Target: polymerase nucleotidyl transferase domain-containing protein from a Leptospiraceae bacterium.

Target sequence: MIPPFNTHPLVRQYNDIKKYFRKYETDLSRERIHEFREYARLIDLANMHVAFDITGSLNFGMTVDQSDVDVVLYVHCDDHGLTECTRDNCGKFRDIETQILQTLIRAYAARRHDLQIIDCVNLTLLGHELDRGNAEADIVLRFAFYRSICRSINAALLRPYHLKLQNNSQLVEDLKPHLFAVFDGLCNSSQHRLSMRKYQERLRAMDVAIPDSILTQIRNHLDDFADYDRNEEVLGRLHE

Starting binder, a nanobody numbered sequentially along its chain: EVQLVESGGGLVQAGGSLRLSCVASGITRSMKEQAWYRQPPGNERDWVATILKDVTLEADSVKGRFTVSRDNAKNTLYLQMNSLEPEDTATYYCWDKNRNIWGQGTLVTVSS

Predicted starting complex, target first:
């Protein structure tokens, strides 16, 4: 599927840079992607259907042994009314997370990485808000963002919702300023800049000489946002 | 700089119970994954139980009898051991996976 909003320069730049790093995808990244396919399959055997959107270093194919794995969970849920799924209100989310973490513990006792589900997108609520064409619904904006830049596991589950978004031209137009503000915030973040530096270091550790043209693309992507590094605690989070 | 100290081991009759504690000292940042291992006399270390965030898993050989838990406010990991059997005799170690550090161990002896 073509990423939504890929005609916008920030979205295109992000995906072009990601495509370059993906050419040198690590064996460990491939293993981690396979693990999430297995989680989705095992959860499907329990008659629950999930998809994942991959974020962070895994999205870029640049995972190293100690890299945390950060993902978005997609699941249908109406157990607590038509509301967002949180760990506090959603037993289904907690049960899925428990099953994934128990599988991780059992299969990979010697592993160094941690796994974090950073968002749970309730597909039942998402479908409702997409049908309403609600550009003010946070869940719609988050979905549009993830579909623009993330790798997906079990993407077939997401296809009906992607089509609802793609086929509603008024919703697409109404979302543009919101989505592009989110991308502007991402590109301004010290966290994003630091990730780009780490991925470059990882390529150099693999004896890949990064062409000057690619270094220029990365720098141009980041240059409008250089001042944020001096005021952010992102470096503290890296040393966690 | 972080140290792990186990306690609560000792001699107990078969069928009895013990609770092991593992206190972390020093500068303890987020300790997301912690585990108990045991080393029976003359054998290698065996995994007993893990806690990762709020999720627990115990080895099949101890499932239903042993329970891992922790108190993050006290930086303490626990292992509640019930229905003890002579084959549970071992030195029990706690492990902080994120820092790859081990405690000194505490001996549990289960007499028949």
């Amino acid at each position: 599927m073509i990423p939504p909003f890929n005609t916008h320069p920030l979205v295109r730049q992000y995906n072009d840079i990601k495509k370059y790093f993906r050419k040198y995808e690590t064996d460990l990244s491939r293993e981690r992607i396979h693990e999430f396919r297995e989680y989705a399959r095992l959860i499907d055997l329990a008659n629950m259907h999930v998809a994942f959107d991959i974020t962070g270093s895994l999205n870029f194919g640049m995972t190293v042994d100690q890299s945390d794995v950060d993902v978005v969970l997609y699941v249908h849920c109406d157990d607590h009314g038509l509301t967002e799924c949180t760990r506090d209100n959603c037993g289904k989310f907690r049960d899925i997370e428990t099953q994934i973490l128990q599988t991780l513990i059992r299969a990979y006792a010697a592993r160094r990485h941690d796994l974090q589900i950073i968002d749970c997108v309730n597909l039942t609520l998402l479908g409702h808000e997409l049908d309403r064409g609600n550009a003010e619904a946070d869940i719609v904006l988050r979905f549009a963002f993830y579909r623009s830049i993330c790798r997906s596991i079990n993407a077939a589950l997401l296809r009906p919702y992607h089509l609802k978004l793609q086929n509603n031209s008024q919703l697409v137009e109404d979302l543009k300023p919101h989505l592009f503000a989110v991308f502007d915030g991402l590109c301004n973040s010290s966290q994003h800049r630091l990730s780009m530096r780490k991925y470059q270091e990882r390529l150099r550790a693999m004896d890949v000489a990064i062409p000057d043209s690619i270094l220029t693309q990365i720098r141009n992507h980041l240059d409008d946002f250089a001042d944020y590094d001096r005021n952010e605690e992102v470096l503290g989070r890296l040393h966690e | 700089e972080v140290q792990l100290v186990e306690s609560g081991g000792g001699l107990v009759q078969a069928g009895g119970s013990l609770r092991l504690s593992c206190v972390a000292s020093g500068i303890t940042r987020s300790m997301k994954e912690q585990a108990w291992y045991r080393q029976p006399p003359g054998n290698e270390r065996d995994w007993v139980a893990t806690i990762l965030k709020d999720v627990t898993l115990e080895a099949d050989s101890v499932k239903g009898r042993f329970t891992v838990s922790r108190d993050n406010a006290k930086n303490t990991l626990y292992l509640q051991m019930n229905s003890l059997e002579p084959e549970d005799t071992a030195t029990y170690y706690c492990w902080d996976k994120n820092r790859n550090i081990w405690g000194q161990g505490t001996l549990v002896t289960v007499s028949s």

Nothing here was measured at the bench; the structures and all effects on binding were predicted by a model.

## Design 1: L57→Q

The change L57→Q replaced a leucine in the binder's CDR2 that lay against Q102, I105 and R106 on a target helix. In summary, it was a predicted improvement, and this design became the incumbent.

Q57 left Q102, still rested on I105 and R106, and added a hydrogen bond to R106. Binder framework residue W47 also came against target A109. A polar amide probably suited the neighbourhood of an arginine better than leucine's purely hydrophobic tip.

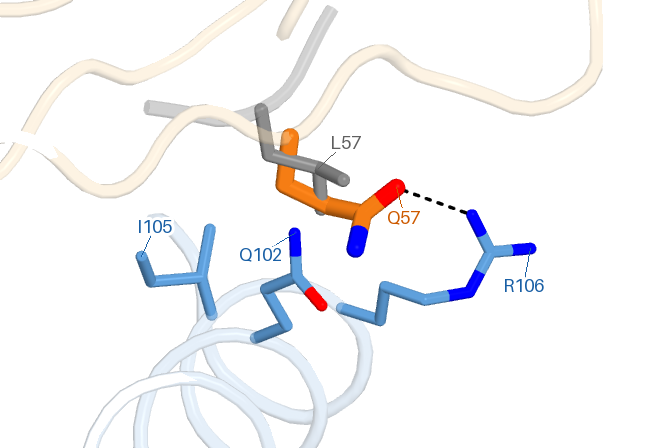
L57→Q beside target Q102, I105 and R106, with the old side chain in gray, the new one in orange and target residues in blue. Throughout, dashed lines are the polar contacts of just the one model drawn; only those that persist from model to model count as bonds in the text.

## Design 2: N98→A

In CDR3, N98→A removed an amide that only grazed target D114. The change was evaluated for its effect on binding, and the computed call was strongly unfavorable, so N98 stayed.

The binder could no longer be placed reliably on the target. So faint a contact did not explain so large a loss, though the asparagine may have helped to shape the loop.

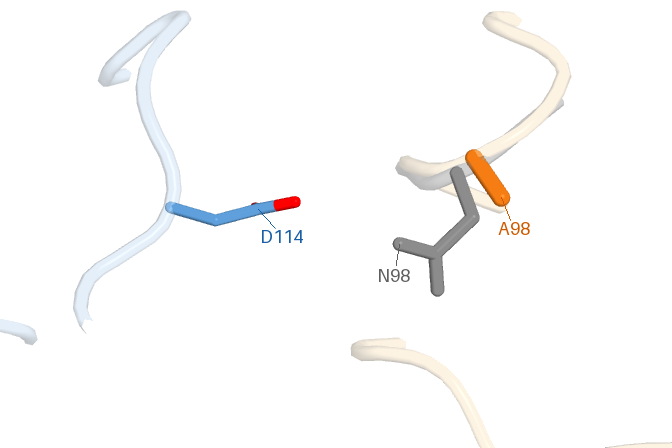
N98→A laid onto the earlier design's pose, near target D114.

## Design 3: K53→R

K53→R exchanged a CDR2 lysine that sat near another positive charge, target R87. Following this change, the binder was predicted to hold the target more tightly, and R53 was carried forward.

The arginine formed a salt bridge with target D114 and a hydrogen bond to the backbone of target L115, while binder Q57 settled against target Q102. As the charge was unchanged, the gain likely came from arginine's longer reach and broader hydrogen-bonding head.

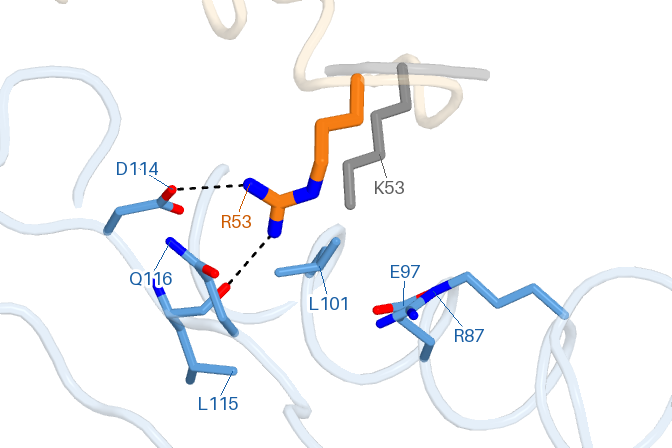
K53→R among target R87, E97, L101, D114, L115 and Q116.

## Design 4: T56→L/Q57→G

T56→L/Q57→G altered adjacent CDR2 residues. T56 bonded to target Q102 through its backbone, and Q57 lay on target Q102, I105 and R106. The prediction was that making both changes would compromise binding, and the incumbent stood.

L56 kept the backbone bond, but G57 only brushed I105, and binder R53 lost its bond to target L115. Glycine offers no side chain for packing and loosens the backbone, which made it a plausible cause, although neither change was tried alone.

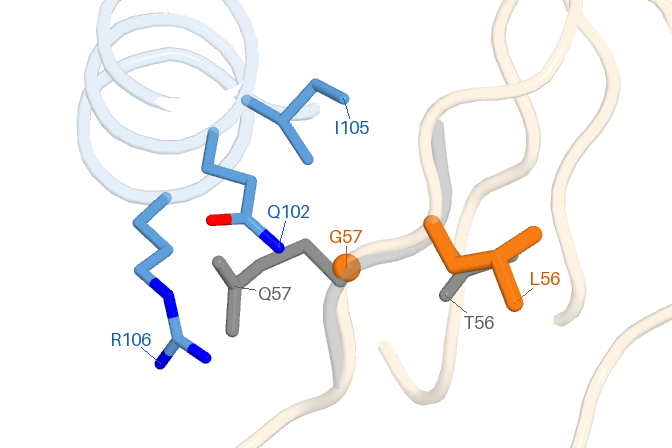
T56→L/Q57→G with target Q102, I105 and R106.

## Design 5: Q57→A/K97→R

Q57→A/K97→R shortened the glutamine on target Q102, I105 and R106 and replaced a CDR3 lysine. That lysine lay along target R111 and R112, close to the positive charge of R111, and bonded to the backbone of H113. Looking at the pair, the modelled binding verdict was favorable, and both changes entered the incumbent.

A57 still touched I105 and R106. Binder R97 remained near the charge of R111, but bonded to its backbone and made a salt bridge with target D114. Binder R53 gave up its bond to target L115 and paired with target E97, near R87. A methyl group apparently sufficed against the helix, and giving each arginine its own acidic partner may have helped, but the credit could not be divided.

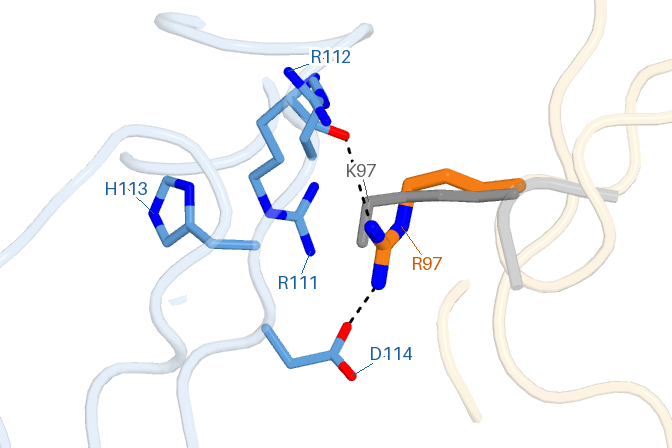
K97→R with target R111, R112, H113 and D114.

## Design 6: A57→Y

A57→Y put an aromatic ring where the binder's alanine met target I105 and R106. With tyrosine in place, the target was predicted to be engaged far worse than by the incumbent, and A57 was retained.

No dependable binding geometry emerged. The rigid ring was probably too bulky for a spot that had accommodated alanine and the flexible glutamine.

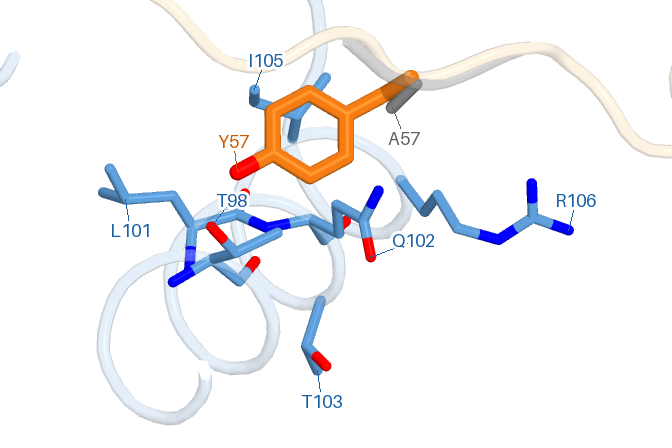
A57→Y overlaid on the earlier design's pose, with target T98, L101, Q102, T103, I105 and R106.

## Design 7: E58→A/R97→S

E58→A/R97→S removed two binder charges. E58 in CDR2 only skimmed target R106, whereas R97 held the backbone of target R111 and paired with D114. The predicted result, in short, was a large setback, and neither change was kept.

The complex was too uncertain to assign contacts. Serine is short and uncharged, so losing the link to D114 was a likely cause, though a contribution from E58→A could not be excluded.

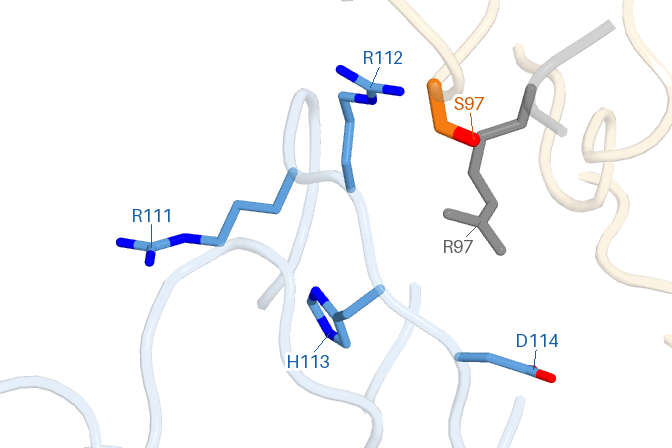
R97→S beside target residues R111 to D114.

## Design 8: L52→V/T56→L

L52→V/T56→L changed the CDR2 leucine resting on target L101 and the threonine whose backbone bonded to target Q102. When the pair was evaluated, the call on predicted binding was strongly unfavorable, leaving the incumbent in place.

V52 made only glancing contact with target L101, I105 and D114, while L56 preserved the backbone bond. Binder R97 came against D114 but lost its bond to the target R111 backbone. Valine may have been too short to fill the hydrophobic contact, but T56→L had now appeared in two losing designs and could have shared the blame.

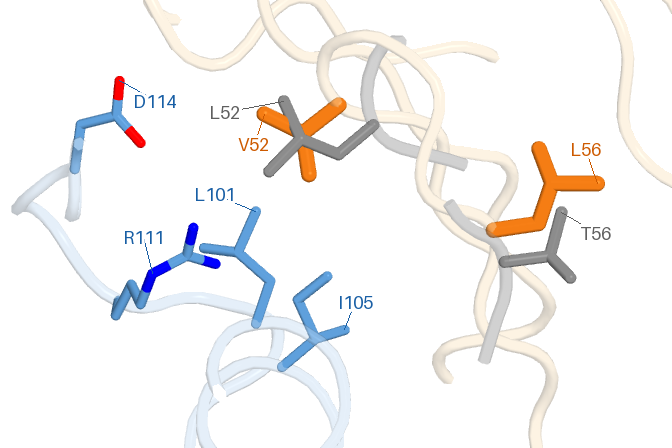
L52→V/T56→L with target L101, I105, R111 and D114.

## Design 9: E33→N/R97→K

E33→N/R97→K neutralized a CDR1 glutamate that paired with target R111 while lying near the similarly charged D114. It also replaced the arginine that held D114 and the R111 backbone. Following these changes, the binder was expected to bind less tightly, and they were dropped.

N33 bonded to the backbone of target R112 and H113. K97 made backbone-mediated hydrogen bonds with target A109, R111 and R112, and lay against R112. Binder L52 and R53 reached D114, R53 regained target L115, and binder W47 left target I105. These new contacts probably failed to make up for the salt bridge to R111, although E33→N was not isolated.

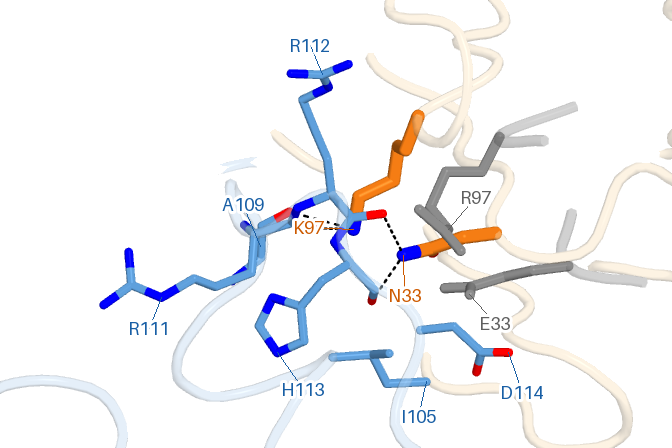
E33→N/R97→K with target I105, A109 and R111 to D114.

## Design 10: R53→H

R53→H replaced the binder arginine that paired with target E97 near R87. By prediction, making this change would severely compromise binding, so R53 remained.

H53 found no lasting contact with the target. Histidine is shorter and mostly uncharged at neutral pH, so it presumably could not sustain the salt bridge, and any relief from repulsion by R87 did not compensate.

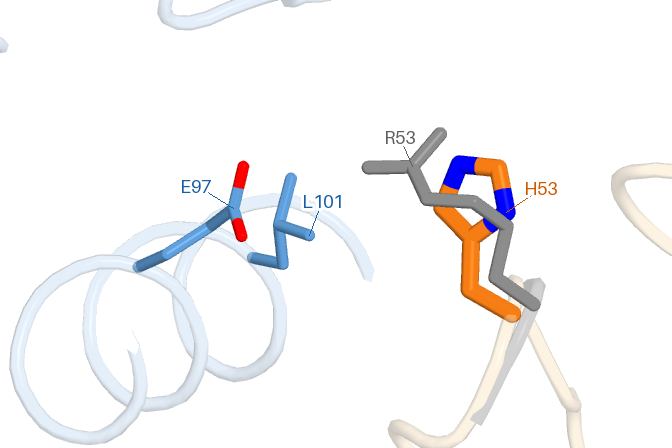
R53→H near target E97 and L101.

## Design 11: T50→V

T50→V swapped a hydroxyl for a methyl on the CDR2 threonine that leaned on target I105. For this change, the computed verdict on binding was strongly unfavorable, and T50 was kept.

The model settled on no trustworthy arrangement of the complex. The earlier contact did not explain this, since valine is similar in size and should suit an isoleucine. The hydroxyl may have supported the binder's own local structure.

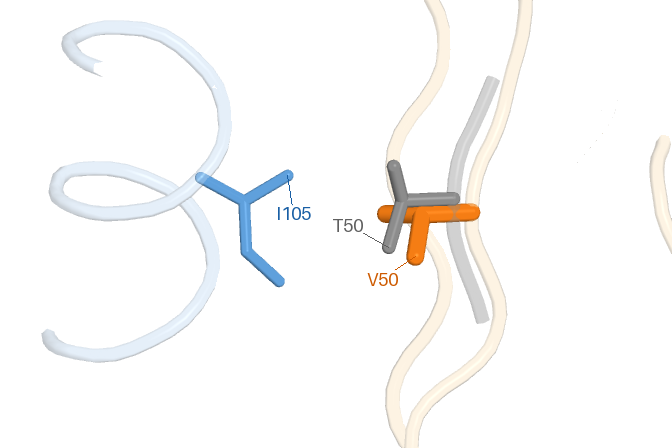
T50→V beside target I105.

## Design 12: L52→F/R97→Q

L52→F/R97→Q enlarged the leucine on target L101 and took the charge off the residue holding target D114 and the R111 backbone. With both in place, modelled engagement of the target was much poorer than the incumbent's, and the design was set aside.

Its position on the target was unresolved. Crowding by phenylalanine, loss of the salt bridge, or both could have been responsible.

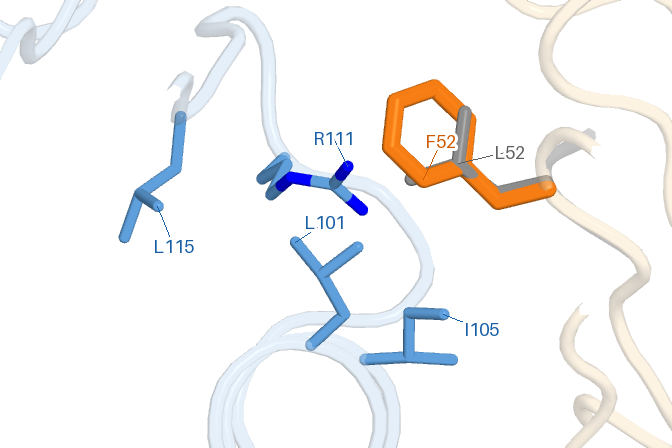
L52→F laid onto the earlier design's pose, with target L101, I105, R111 and L115.

## Design 13: T56→Q

T56→Q lengthened the side chain of the CDR2 residue whose backbone bonded to target Q102. In summary, it was a neutral change for predicted binding, and the incumbent kept T56.

Q56 made the same backbone bond. The position seemed to meet the target through its main chain, which would explain why another polar side chain served about as well.

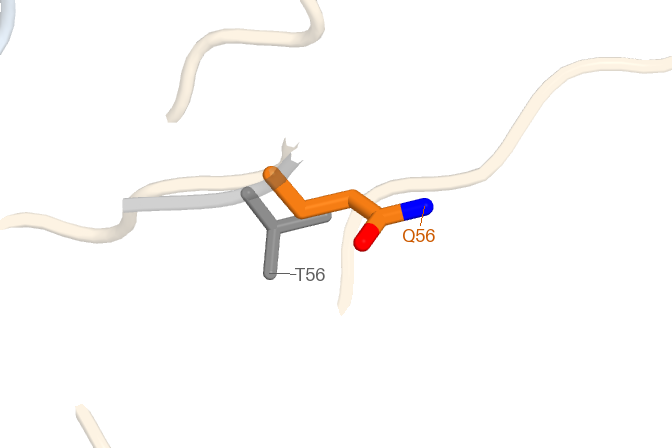
T56→Q, with no target residue close enough to be drawn.

## Design 14: K32→N/E33→W

K32→N/E33→W altered two CDR1 residues. K32 had only a marginal contact with target D114, and E33 formed the salt bridge with target R111. On evaluation, the predicted effect on binding was strongly unfavorable, and both changes were discarded.

No reliable complex was obtained. Tryptophan removed the negative charge facing R111 and added considerable bulk, making it the likelier cause, but the effect of K32→N was not separated.

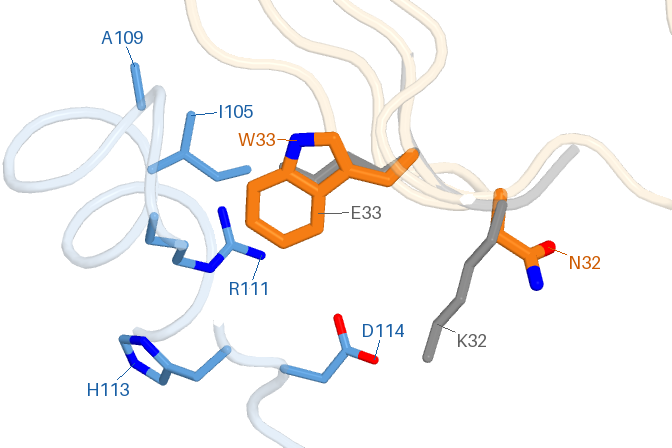
K32→N/E33→W overlaid on the earlier design's pose, with target I105, A109, R111, H113 and D114.

## Design 15: E33→T/L52→Y

E33→T/L52→Y replaced the acidic partner of target R111 and the leucine against target L101. Following these changes, the binder was predicted to bind far less tightly, and the incumbent was unchanged.

The model could not locate the binder with any certainty. Threonine cannot form a salt bridge, and tyrosine brings a large ring with a polar tip to an aliphatic contact. Either might have accounted for the loss.

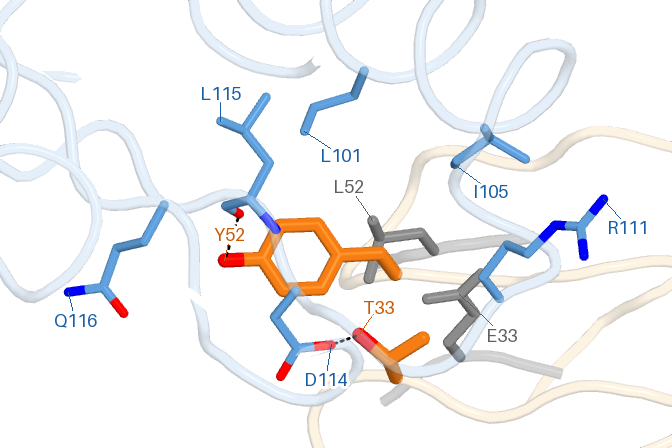
E33→T/L52→Y with target L101, I105, R111, D114, L115 and Q116.

## Design 16: E33→P/A57→D

E33→P/A57→D changed the glutamate paired with target R111 and the alanine on target I105 and R106. Making both changes was expected to compromise binding badly, and neither was adopted.

The binding mode was left undefined. Proline removed the charge and may have distorted CDR1. Aspartate could in principle attract R106, but it may also have pressed a charge against the hydrophobic I105.

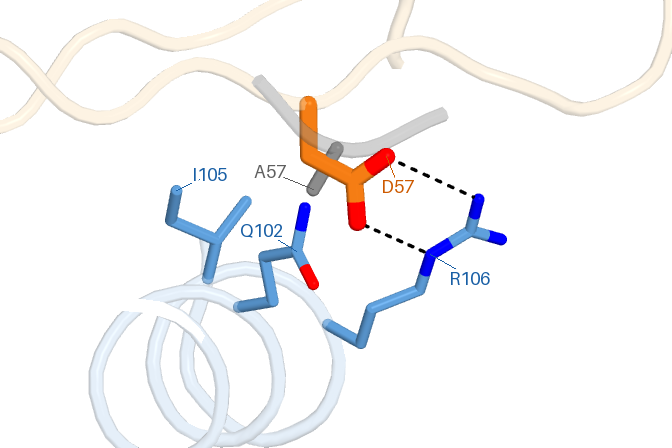
A57→D beside target Q102, I105 and R106.

## Design 17: Q34→L/R97→K

Q34→L/R97→K replaced a CDR1 glutamine with no persistent target contact and restored lysine where arginine held target D114 and the R111 backbone. Looking at these together, the predicted binding verdict was favorable, and the design became the incumbent.

L34 likewise had no stable hold on the target. K97 kept the salt bridge with D114, lay along R111 despite their shared charge, and bonded to the backbone of target H113. Binder N98 gained a hydrogen bond to D114. Leucine may have acted indirectly, through packing within the binder, but neither change could be credited alone. R97→K had also been part of design 9, which strengthened the suspicion that losing E33 caused that setback.

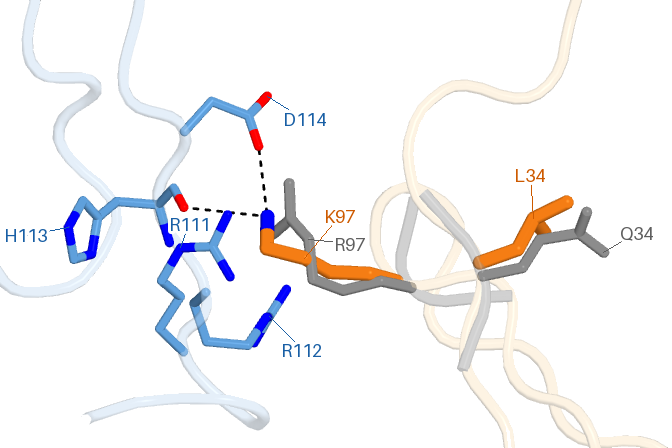
Q34→L/R97→K with target R111, R112, H113 and D114.

## The resulting binder

Design 17 was the best overall and was predicted to bind far better than the starting nanobody. It differed from the start by Q34→L/K53→R/L57→A, with position 97 back at lysine.

Final sequence: EVQLVESGGGLVQAGGSLRLSCVASGITRSMKELAWYRQPPGNERDWVATILRDVTAEADSVKGRFTVSRDNAKNTLYLQMNSLEPEDTATYYCWDKNRNIWGQGTLVTVSS

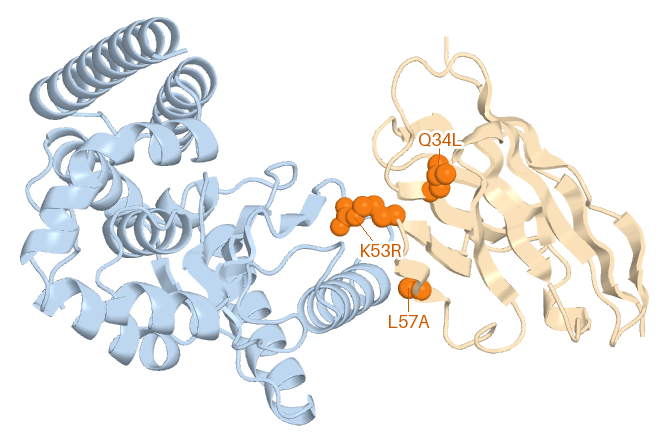
The whole final complex, with the target in pale blue, the binder in pale orange and the side chains that differ from the start as orange spheres.

## What this target wanted from a binder

Along the target helix from T98 to R106, the predictions favored a closely fitted, largely hydrophobic surface. Binder L52 and V55 covered target L101, while binder W47, T50 and A57 gathered around target I105. Binder W95 met target A110 just beyond the helix. Leucine was preferred at binder position 52, threonine at 50, and alanine or glutamine at 57. Position 56 bonded through its backbone and accepted threonine or glutamine.

Around that patch, the predictions favored complementary charges: glutamate at binder position 33 for target R111, arginine at 53 for target E97 or D114, and lysine or arginine at 97 for target D114 and the nearby loop backbone. Asparagine at binder position 98 was worth keeping even when its contact looked slight. Leucine at 34 was supported only in combination with K97.

The predictions argued most directly against the binder changes T50→V, R53→H, A57→Y and N98→A, each very costly alone. On the less certain evidence of paired changes, they also favored avoiding any loss of the acid at 33, smaller or aromatic residues at 52, glycine or aspartate at 57, and uncharged residues at 97.